Minibinder mutations against a Varibaculum DeoR/GlpR family transcription regulator

Target sequence: MPVHSGGRRLQIEQTLAQFGQVSMRDLANRFEVSDETIRRDLDILAEQGKAKRVYGGAVTTREIAESQLAERMKINSEQKQQIAQRALSYIPEGAFTVFIDAGSSTAYFAKLLPDRADLLVVTNSAAIASAIGAATRNLKIHLIGGMLRESTLATVGALAVQSVRAIHPDLTILGTNGMDPLDGYTTADLEEAAVKRAMVQSSNRCLMLADSDKYGYTATVQFASPEEIEILISDKRLKEIAGKDLEKLAKKVFLA

Starting binder sequence: GEEERRRRAEELGEELYGELQFLYFIQAFMQAVAGRDPERLEALHAEMLKHHKRKRALRDQMKALGVTDADFKRYMAEARAEVARILAQ

The two are predicted to dock like this:
């Protein structure tokens, strides 16, 4: 290991580039130097415009742009497939109406639906409606009208909310931007939250589909509490991440 | 005594605030870079797990000192707001 400060700071820059953030505690342990030495290193990097100081460390100055739906579909794809497969078991034989919320996890679920004439899909996702309409002949689709949000391809607004409230499905399947035992289920946009809220209120049974990366994140607006979710289906990493708080996330939690 | 418990709770709260900031940054970073690199994604998941474990351990110690759920929600909100501010720069 380089023993002088120049080599240490270069390695800190490399860590920032790879992970987006560094912790003084971790760096002091890694380089076997004092907290004060690391603090000085981070201050120098910040003065050079190579880092931004936060409490206990530093974060990247690299521009962080929000991803589109198509990009989100690529993240945790194996986990989303497994979650979707498990969720399919809640679709019984016989006449059945399912609300499907907009989102990447719910899009994975929608792709697995059987082509059955006695199955009615109601969705506020233009992407899901289009994909199902292209792939099936017998499945019935009701696309909720409204203003289209380009980033999520969800329909929103008063007309969308009114339409959702008029329909009482056998099952509602939701996605989320964040899930937390204290803050519940949250999404970034006020108008999406209103539609999701209406979906929760219009159904007797709510399933939440969320990979474990959503855990511990709180977005702008809560649309559901843990007590309002019958089943959360997530991936197996959630057990270790949430620990003993796992059972606080929904009435039942299934790890696929 | 009482003053030592309060001081200890404040120290733990500052550590919790830091861990929450790291978690929020990692979550934003993963969303922004879209996982094209399996090794990077696995490394980022390992970082998240490390910080979740530290957060949970801190919360348990703070609860033992009488810190409430309302207090935890304040730390969460403050950390989230600061991360949002930094990301907007």
């Amino acid at each position: 290991m380089p023993v002088h400060s120049g080599g240490r700071r270069l390695q800190i820059e490399q860590t920032l580039a790879q992970f987006g953030q560094v912790s003084m505690r971790d760096l002091a342990n890694r380089f076997e130097v004092s907290d004060e030495t690391i603090r000085r290193d981070l201050d120098i990097l910040a003065e050079q415009g190579k880092a931004k100081r936060v409490y206990g460390g530093a974060v990247t100055t690299r521009e962080i742009a929000e991803s589109q739906l198509a990009e989100r579909m690529k993240i945790n794809s194996e986990q989303k497939q497994q979650i979707a497969q498990r969720a399919l078991s809640y679709i019984p034989e016989g006449a059945f109406t399912v609300f499907i919320d907009a989102g990447s996890s719910t899009a994975y679920f929608a792709k697995l639906l059987p082509d059955r004439a006695d199955l009615l899909v109601v969705t506020n996702s233009a992407a899901i409606a289009s994909a199902i309409g292209a792939a099936t002949r017998n499945l019935k689709i009701h696309l909720i009208g409204g203003m289209l949000r380009e980033s999520t391809l969800a329909t929103v607004g008063a007309l969308a909310v009114q339409s959702v409230r008029a329909i009482h499905p056998d099952l509602t399947i939701l996605g989320t931007n964040g899930m937390d035992p204290l803050d519940g289920y949250t999404t970034a946009d006020l108008e999406e939250a209103a539609v999701k809220r209406a979906m929760v209120q219009s159904s007797n049974r709510c399933l939440m589909l969320a990979d474990s990366d959503k855990y511990g994140y709180t977005a702008t607006v809560q649309f559901a509490s843990p007590e309002e979710i019958e089943i959360l289906i997530s991936d197996k990493r959630l057990k270790e991440i949430a620990g003993k708080d796992l059972e606080k996330l929904a009435k039942k939690v299934f790890l696929a | 005594g009482e003053e030592e418990r309060r001081r200890r709770a404040e120290e733990l709260g500052e550590e919790l605030y830091g861990e929450l900031q790291f978690l929020y940054f990692i979550q934003a970073f993963m969303q922004a870079v879209a996982g094209r690199d399996p090794e990077r994604l696995e490394a980022l998941h390992a970082e998240m797990l490390k910080h979740h474990k530290r957060k949970r351990a801190l919360r348990d110690q703070m609860k033992a000192l009488g810190v409430t759920d309302a207090d935890f929600k304040r730390y969460m909100a403050e950390a989230r707001a600061e991360v949002a501010r930094i990301l907007a720069q």

The site on this DNA-binding regulator spanned two distant stretches of its sequence. One included Phe19, Asp26 and the loop around Tyr55; the other included Leu182, Asp213, Tyr217 and Arg237 to Lys248. The 89-residue binder met them with three helices. All structures and binding outcomes here were computed, and none was measured.

Round 1 combined A34Q, in the binder's loop after helix 1, with K73E and R80H in helix 3. The predicted effect on binding, judged against the starting design, was a large reduction. Gln34 packed against the target's Ile75, but binder positions 73 and 80 both lost salt bridges to the target's Asp183. Removing two positive charges near that acid, and adding a negative one, was a plausible cause, although the mutations were not separated.

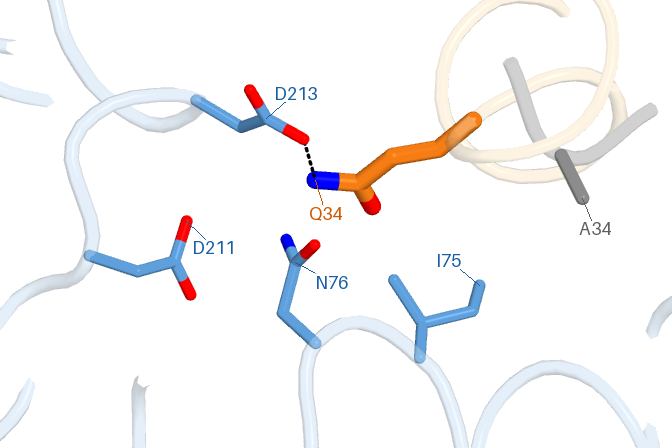
A34Q near the target's Ile75, Asn76 and Asp213, with the old binder laid onto the new pose, the old side chain gray, the new one orange and target residues blue. Dashes in these pictures mark polar contacts in a single prediction; the text counts only contacts that most of the models share.

Round 2 made E14D in helix 1. On this prediction, binding would be essentially no different. The shorter acid still packed against the target's Tyr55 but lost the hydrogen bond to it, suggesting that this bond contributed little. The starting design remained the current lead.

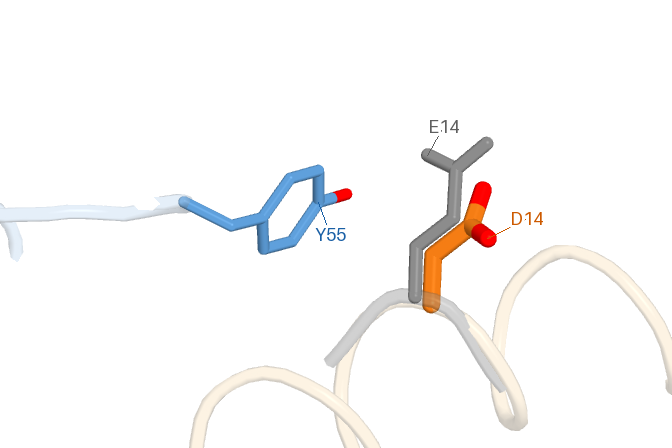
E14D beside the target's Tyr55.

Round 3 made H45R in helix 2, which appeared beneficial to predicted binding. The binder's His45 had hydrogen bonded to the target's Asn76, Asp213 and Arg237. Arginine kept the Asn76 bond and formed a salt bridge with Asp213. That charge pairing probably outweighed both the like charge of Arg237, against which it still packed, and two packing contacts lost elsewhere. This design became the current lead.

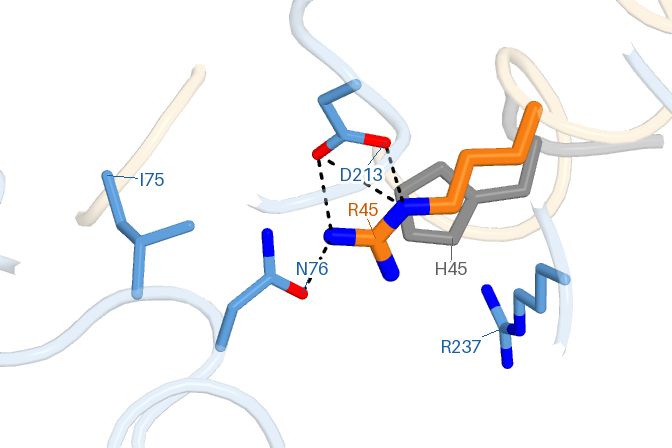
H45R among the target's Ile75, Asn76, Asp213 and Arg237.

Round 4 made M30K in helix 1. The computed affinity roughly equalled that of the current lead, and the mutation was not kept. Like methionine, lysine packed against the target's Asp213, and it added a salt bridge. With the binder's Arg45 already paired to that acid, a second positive partner may have had little to offer.

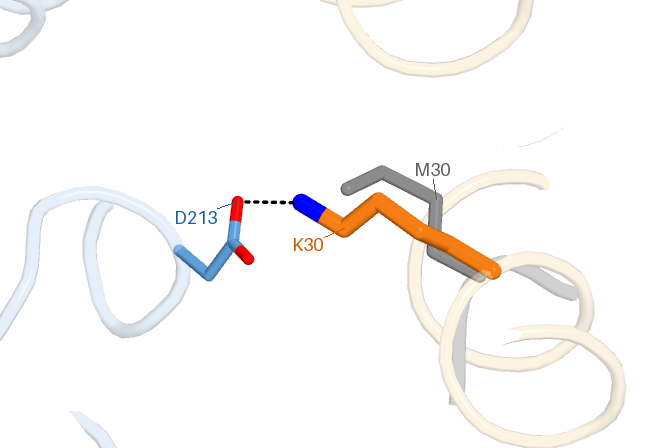
M30K beside the target's Asp213.

Round 5 combined L44K in helix 2 with K73R and M76Y in helix 3. For modelled binding, the set was strongly detrimental and was dropped. Lys44 still packed on the target's Phe19 and added a hydrogen bond to its backbone, while Arg73 and Tyr76 stayed against the target's Leu182. Neighbouring binder residues lost packing on Gln18, Phe19 and Leu182, so a poorer fit at both patches was possible, but no single mutation could be blamed.

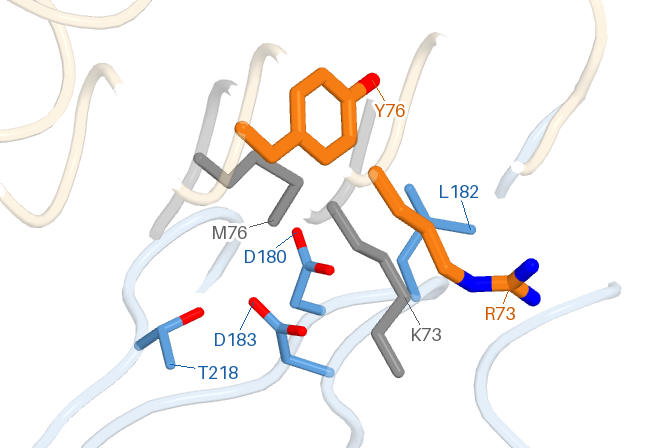
M76Y and K73R near the target's Asp180, Leu182, Asp183 and Thr218.

Round 6 combined F29Q and Q31R in helix 1 with R40K in helix 2. Compared with the current lead, the set was predicted to enhance affinity. Phe29 had packed on the target's Gln18, Phe19 and Gly20, whereas glutamine kept only Gly20. Arg31 packed against the target's Tyr217, which Gln31 had only grazed. Lys40 retained the hydrogen bonds to the target's Ala17 and Gln18 backbone and no longer sat close to the like charge of Arg62. The binder's Glu15 also gained a salt bridge to the target's Arg25. Better packing on Tyr217 and less repulsion may both have helped, but neither was isolated. All three mutations joined H45R in the current lead.

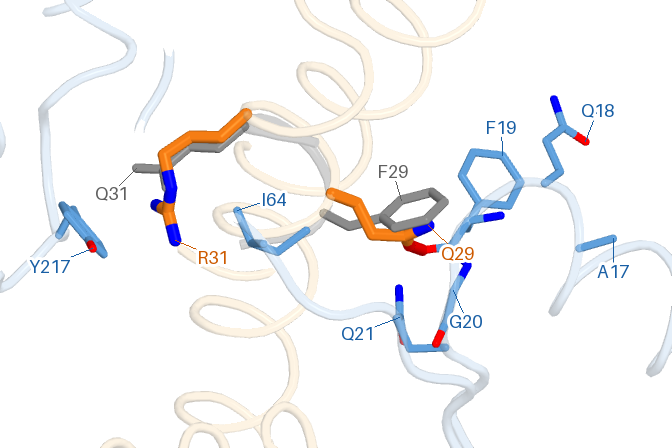
F29Q and Q31R with the target's Ala17 to Gln21, Ile64 and Tyr217.

Round 7 combined R31Y in helix 1 with R45A and E47N in helix 2. The predicted effect on binding was a large reduction, and the set was dropped. The complex could not be modelled with confidence, so the new contacts were unknown. The replaced residues had touched the target's Tyr217, the Asn76 and Asp213 pair, and Phe19, respectively. Alanine could not supply the polar bonds of Arg45, making it a suspect, though an unproven one.

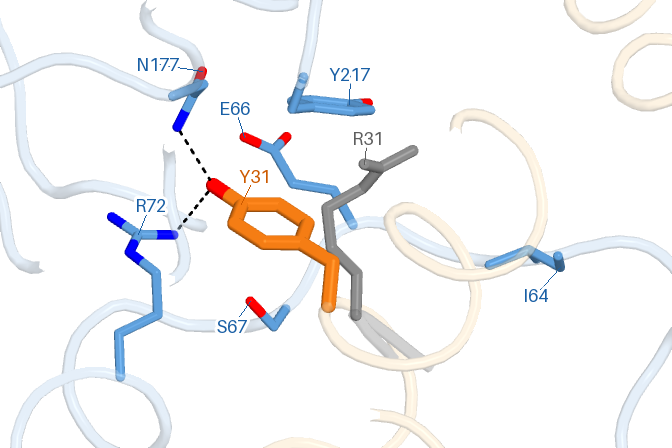
R31Y with the target's Ile64, Ser67, Arg72 and Tyr217.

Round 8 made F25M in helix 1. On this prediction, binding would be weaker, so phenylalanine stayed. Methionine preserved the packing on the target's Val59 and also reached Gln21, while the binder's Met76 lost contact with the target's Leu182. The contacts did not clearly explain the result; a rigid ring may simply have suited this surface better than a flexible chain.

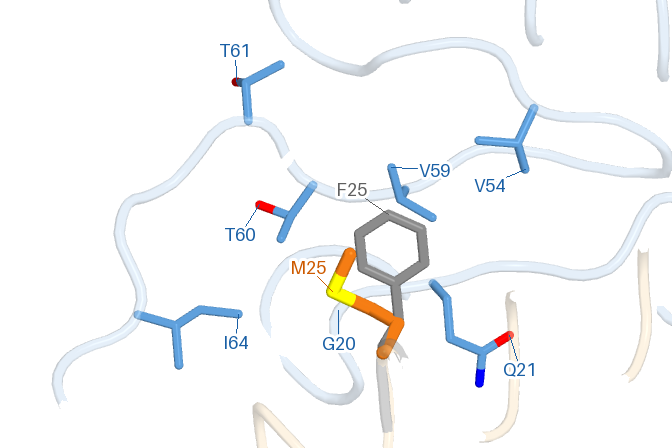
F25M near the target's Gln21, Val54, Val59 and Ile64.

Round 9 made A34N in the loop after helix 1, which appeared inconsequential for predicted binding and was not kept. Alanine had packed on the target's Ile75; asparagine instead packed against Glu71 and hydrogen bonded to it. A small hydrophobic contact seemed to have been traded for a polar one of similar value.

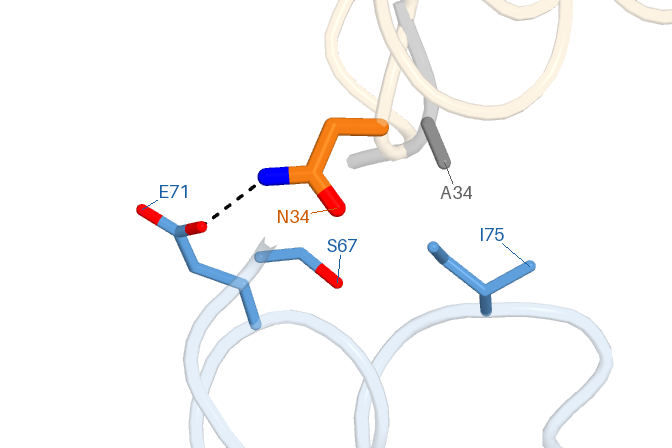
A34N near the target's Ser67, Glu71 and Ile75.

Round 10 made R36K in the same loop. The computed affinity about matched that of the current lead, which was retained. Arginine had formed a salt bridge with the target's Glu71, while lysine found no stable partner. The bridge was apparently dispensable, as ion pairs exposed to water often are.

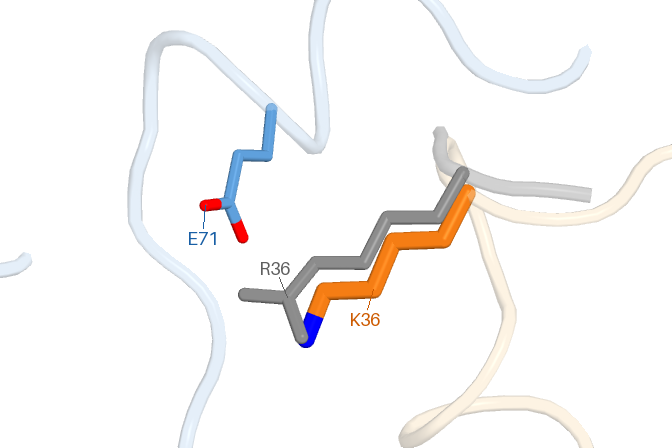
R36K beside the target's Glu71.

Round 11 combined E14D and Q29N in helix 1 with R36N in the loop. As far as modelled binding went, the set was neutral and was not adopted. Asp14 again lost the hydrogen bond to the target's Tyr55, and Asn36 lost the bridge to Glu71, echoing the earlier single mutations at those positions. Asn29 exchanged packing on the target's Gly20 for a hydrogen bond to the Phe19 backbone. New packing on the target's Ile64 may have offset small losses elsewhere.

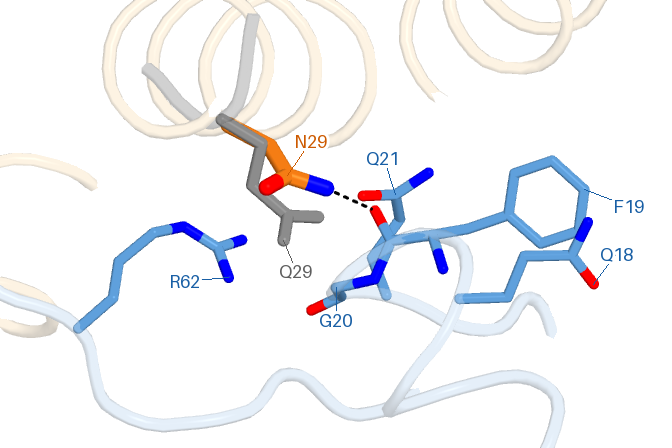
Q29N near the target's Gln18 to Gln21 and Arg62.

Round 12 made R45I in helix 2. Compared with the current lead, it was predicted to reduce affinity sharply, and arginine stayed. Isoleucine only brushed the target's Asn76 and Arg237, losing both the hydrogen bond and the Asp213 salt bridge. The binder's Gln27 also lost a bond to the target's Gly216 backbone. Taken with round 3, this suggested that the site needed a polar side chain and preferred a long, positive one. It also strengthened the suspicion about R45A.

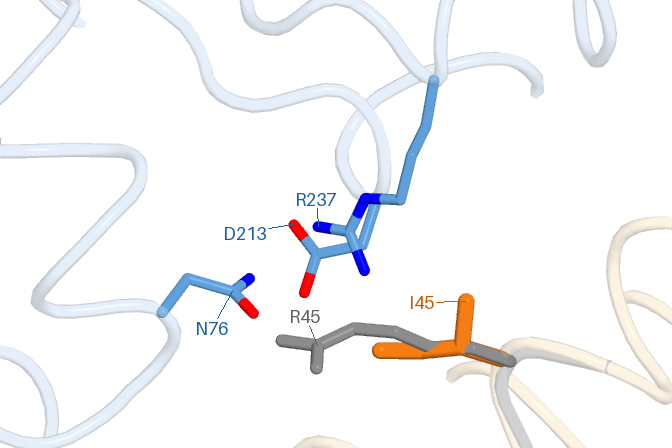
R45I among the target's Asn76, Asp213 and Arg237.

Round 13 made G35R in the loop after helix 1. Its predicted effect on binding was neutral, and it was not kept. Glycine had made scant contact with the target's Ile75. Arginine packed against the target's Lys74, but placing two positive charges together may have cancelled any benefit. The salt bridge from the binder's Glu15 to the target's Arg25 also disappeared.

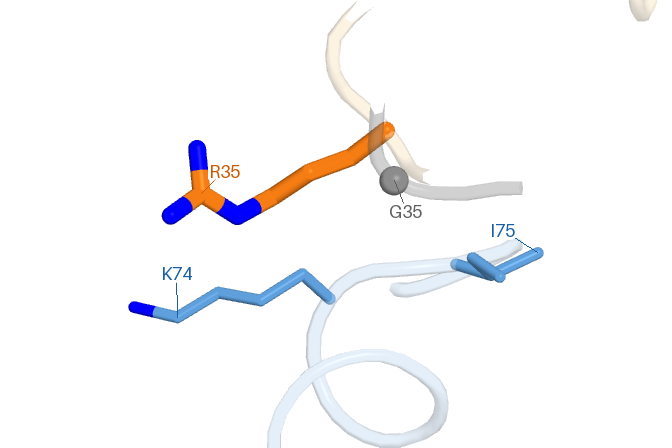
G35R near the target's Lys74 and Ile75.

Round 14 made M76Y alone in helix 3. On this prediction, binding would be weaker, so methionine stayed. Both side chains packed on the target's Leu182, leaving the cause unclear, although the bulkier ring may have shifted the binder, whose Gln27 lost its bond to the target's Gly216 backbone. The drop was smaller than in round 5, suggesting that tyrosine accounted for only part of that loss.

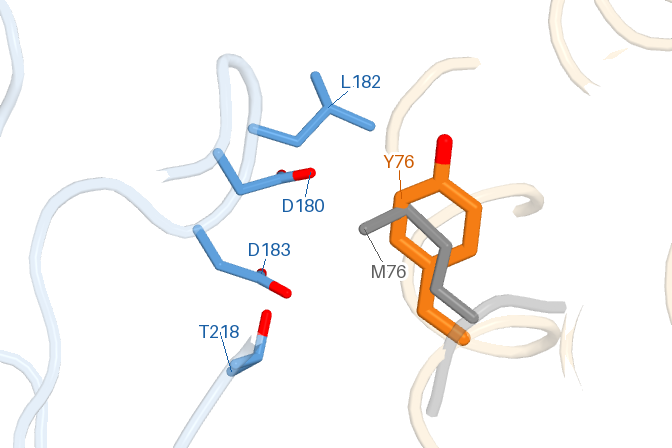
M76Y near the target's Asp180, Leu182, Asp183 and Thr218.

Round 15 made K53G in helix 2, which appeared inconsequential for predicted binding and was not adopted. Lysine had packed against the target's Glu240 and formed a salt bridge with it, and glycine did neither. The binder's Leu49 and Arg56 also engaged Glu240, which may have made the lysine redundant.

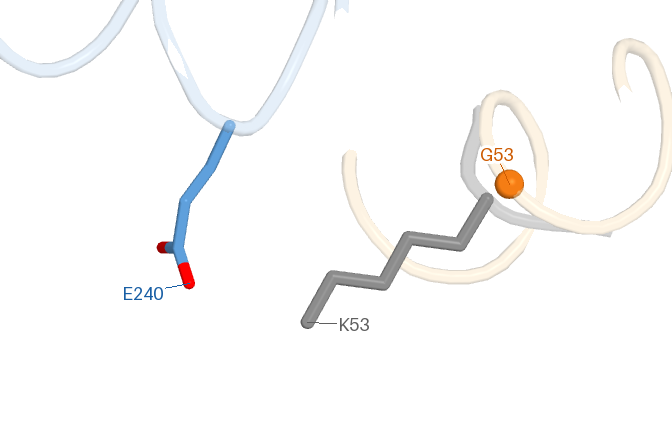
K53G beside the target's Glu240.

The best design overall came from round 6 and carried F29Q, Q31R, R40K and H45R. Its predicted binding was far better than that of the starting design, and its interface was modelled with confidence.

Final binder sequence: GEEERRRRAEELGEELYGELQFLYFIQAQMRAVAGRDPEKLEALRAEMLKHHKRKRALRDQMKALGVTDADFKRYMAEARAEVARILAQ

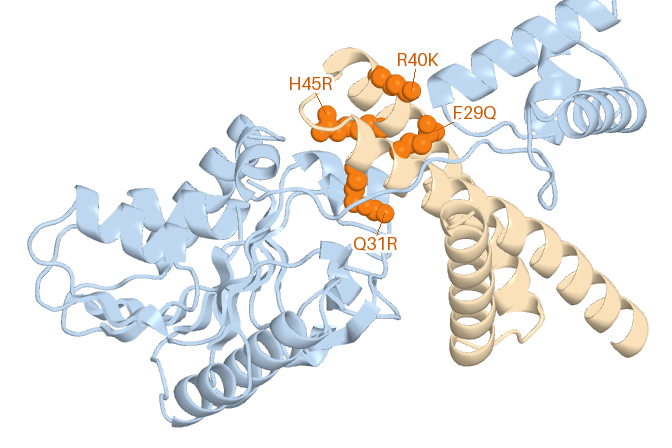
The final complex, with the target pale blue, the binder pale orange and side chains that differ from the start as orange spheres.

The predictions most clearly favored arginine at binder position 45, reaching the target's Asn76 and Asp213. They also preferred phenylalanine over methionine at 25, against the target's Val59, and methionine over tyrosine at 76, against Leu182. Gln29, Arg31 and Lys40 were favored as a group, meeting the target's Gly20, Tyr217 and the Ala17 to Gln18 backbone. The binder's Phe22 packing, Gln27 hydrogen bonds and Arg56 hydrogen bonds were also part of the final interface but were never tested by mutation.

The predictions argued against a short hydrophobic residue at binder position 45 and, less certainly, against removing the positive charges at 73 and 80 near the target's Asp183. Positions 14, 30, 34 to 36 and 53 tolerated the replacements tried, and gaining or losing a hydrogen bond or salt bridge there made little difference to computed binding.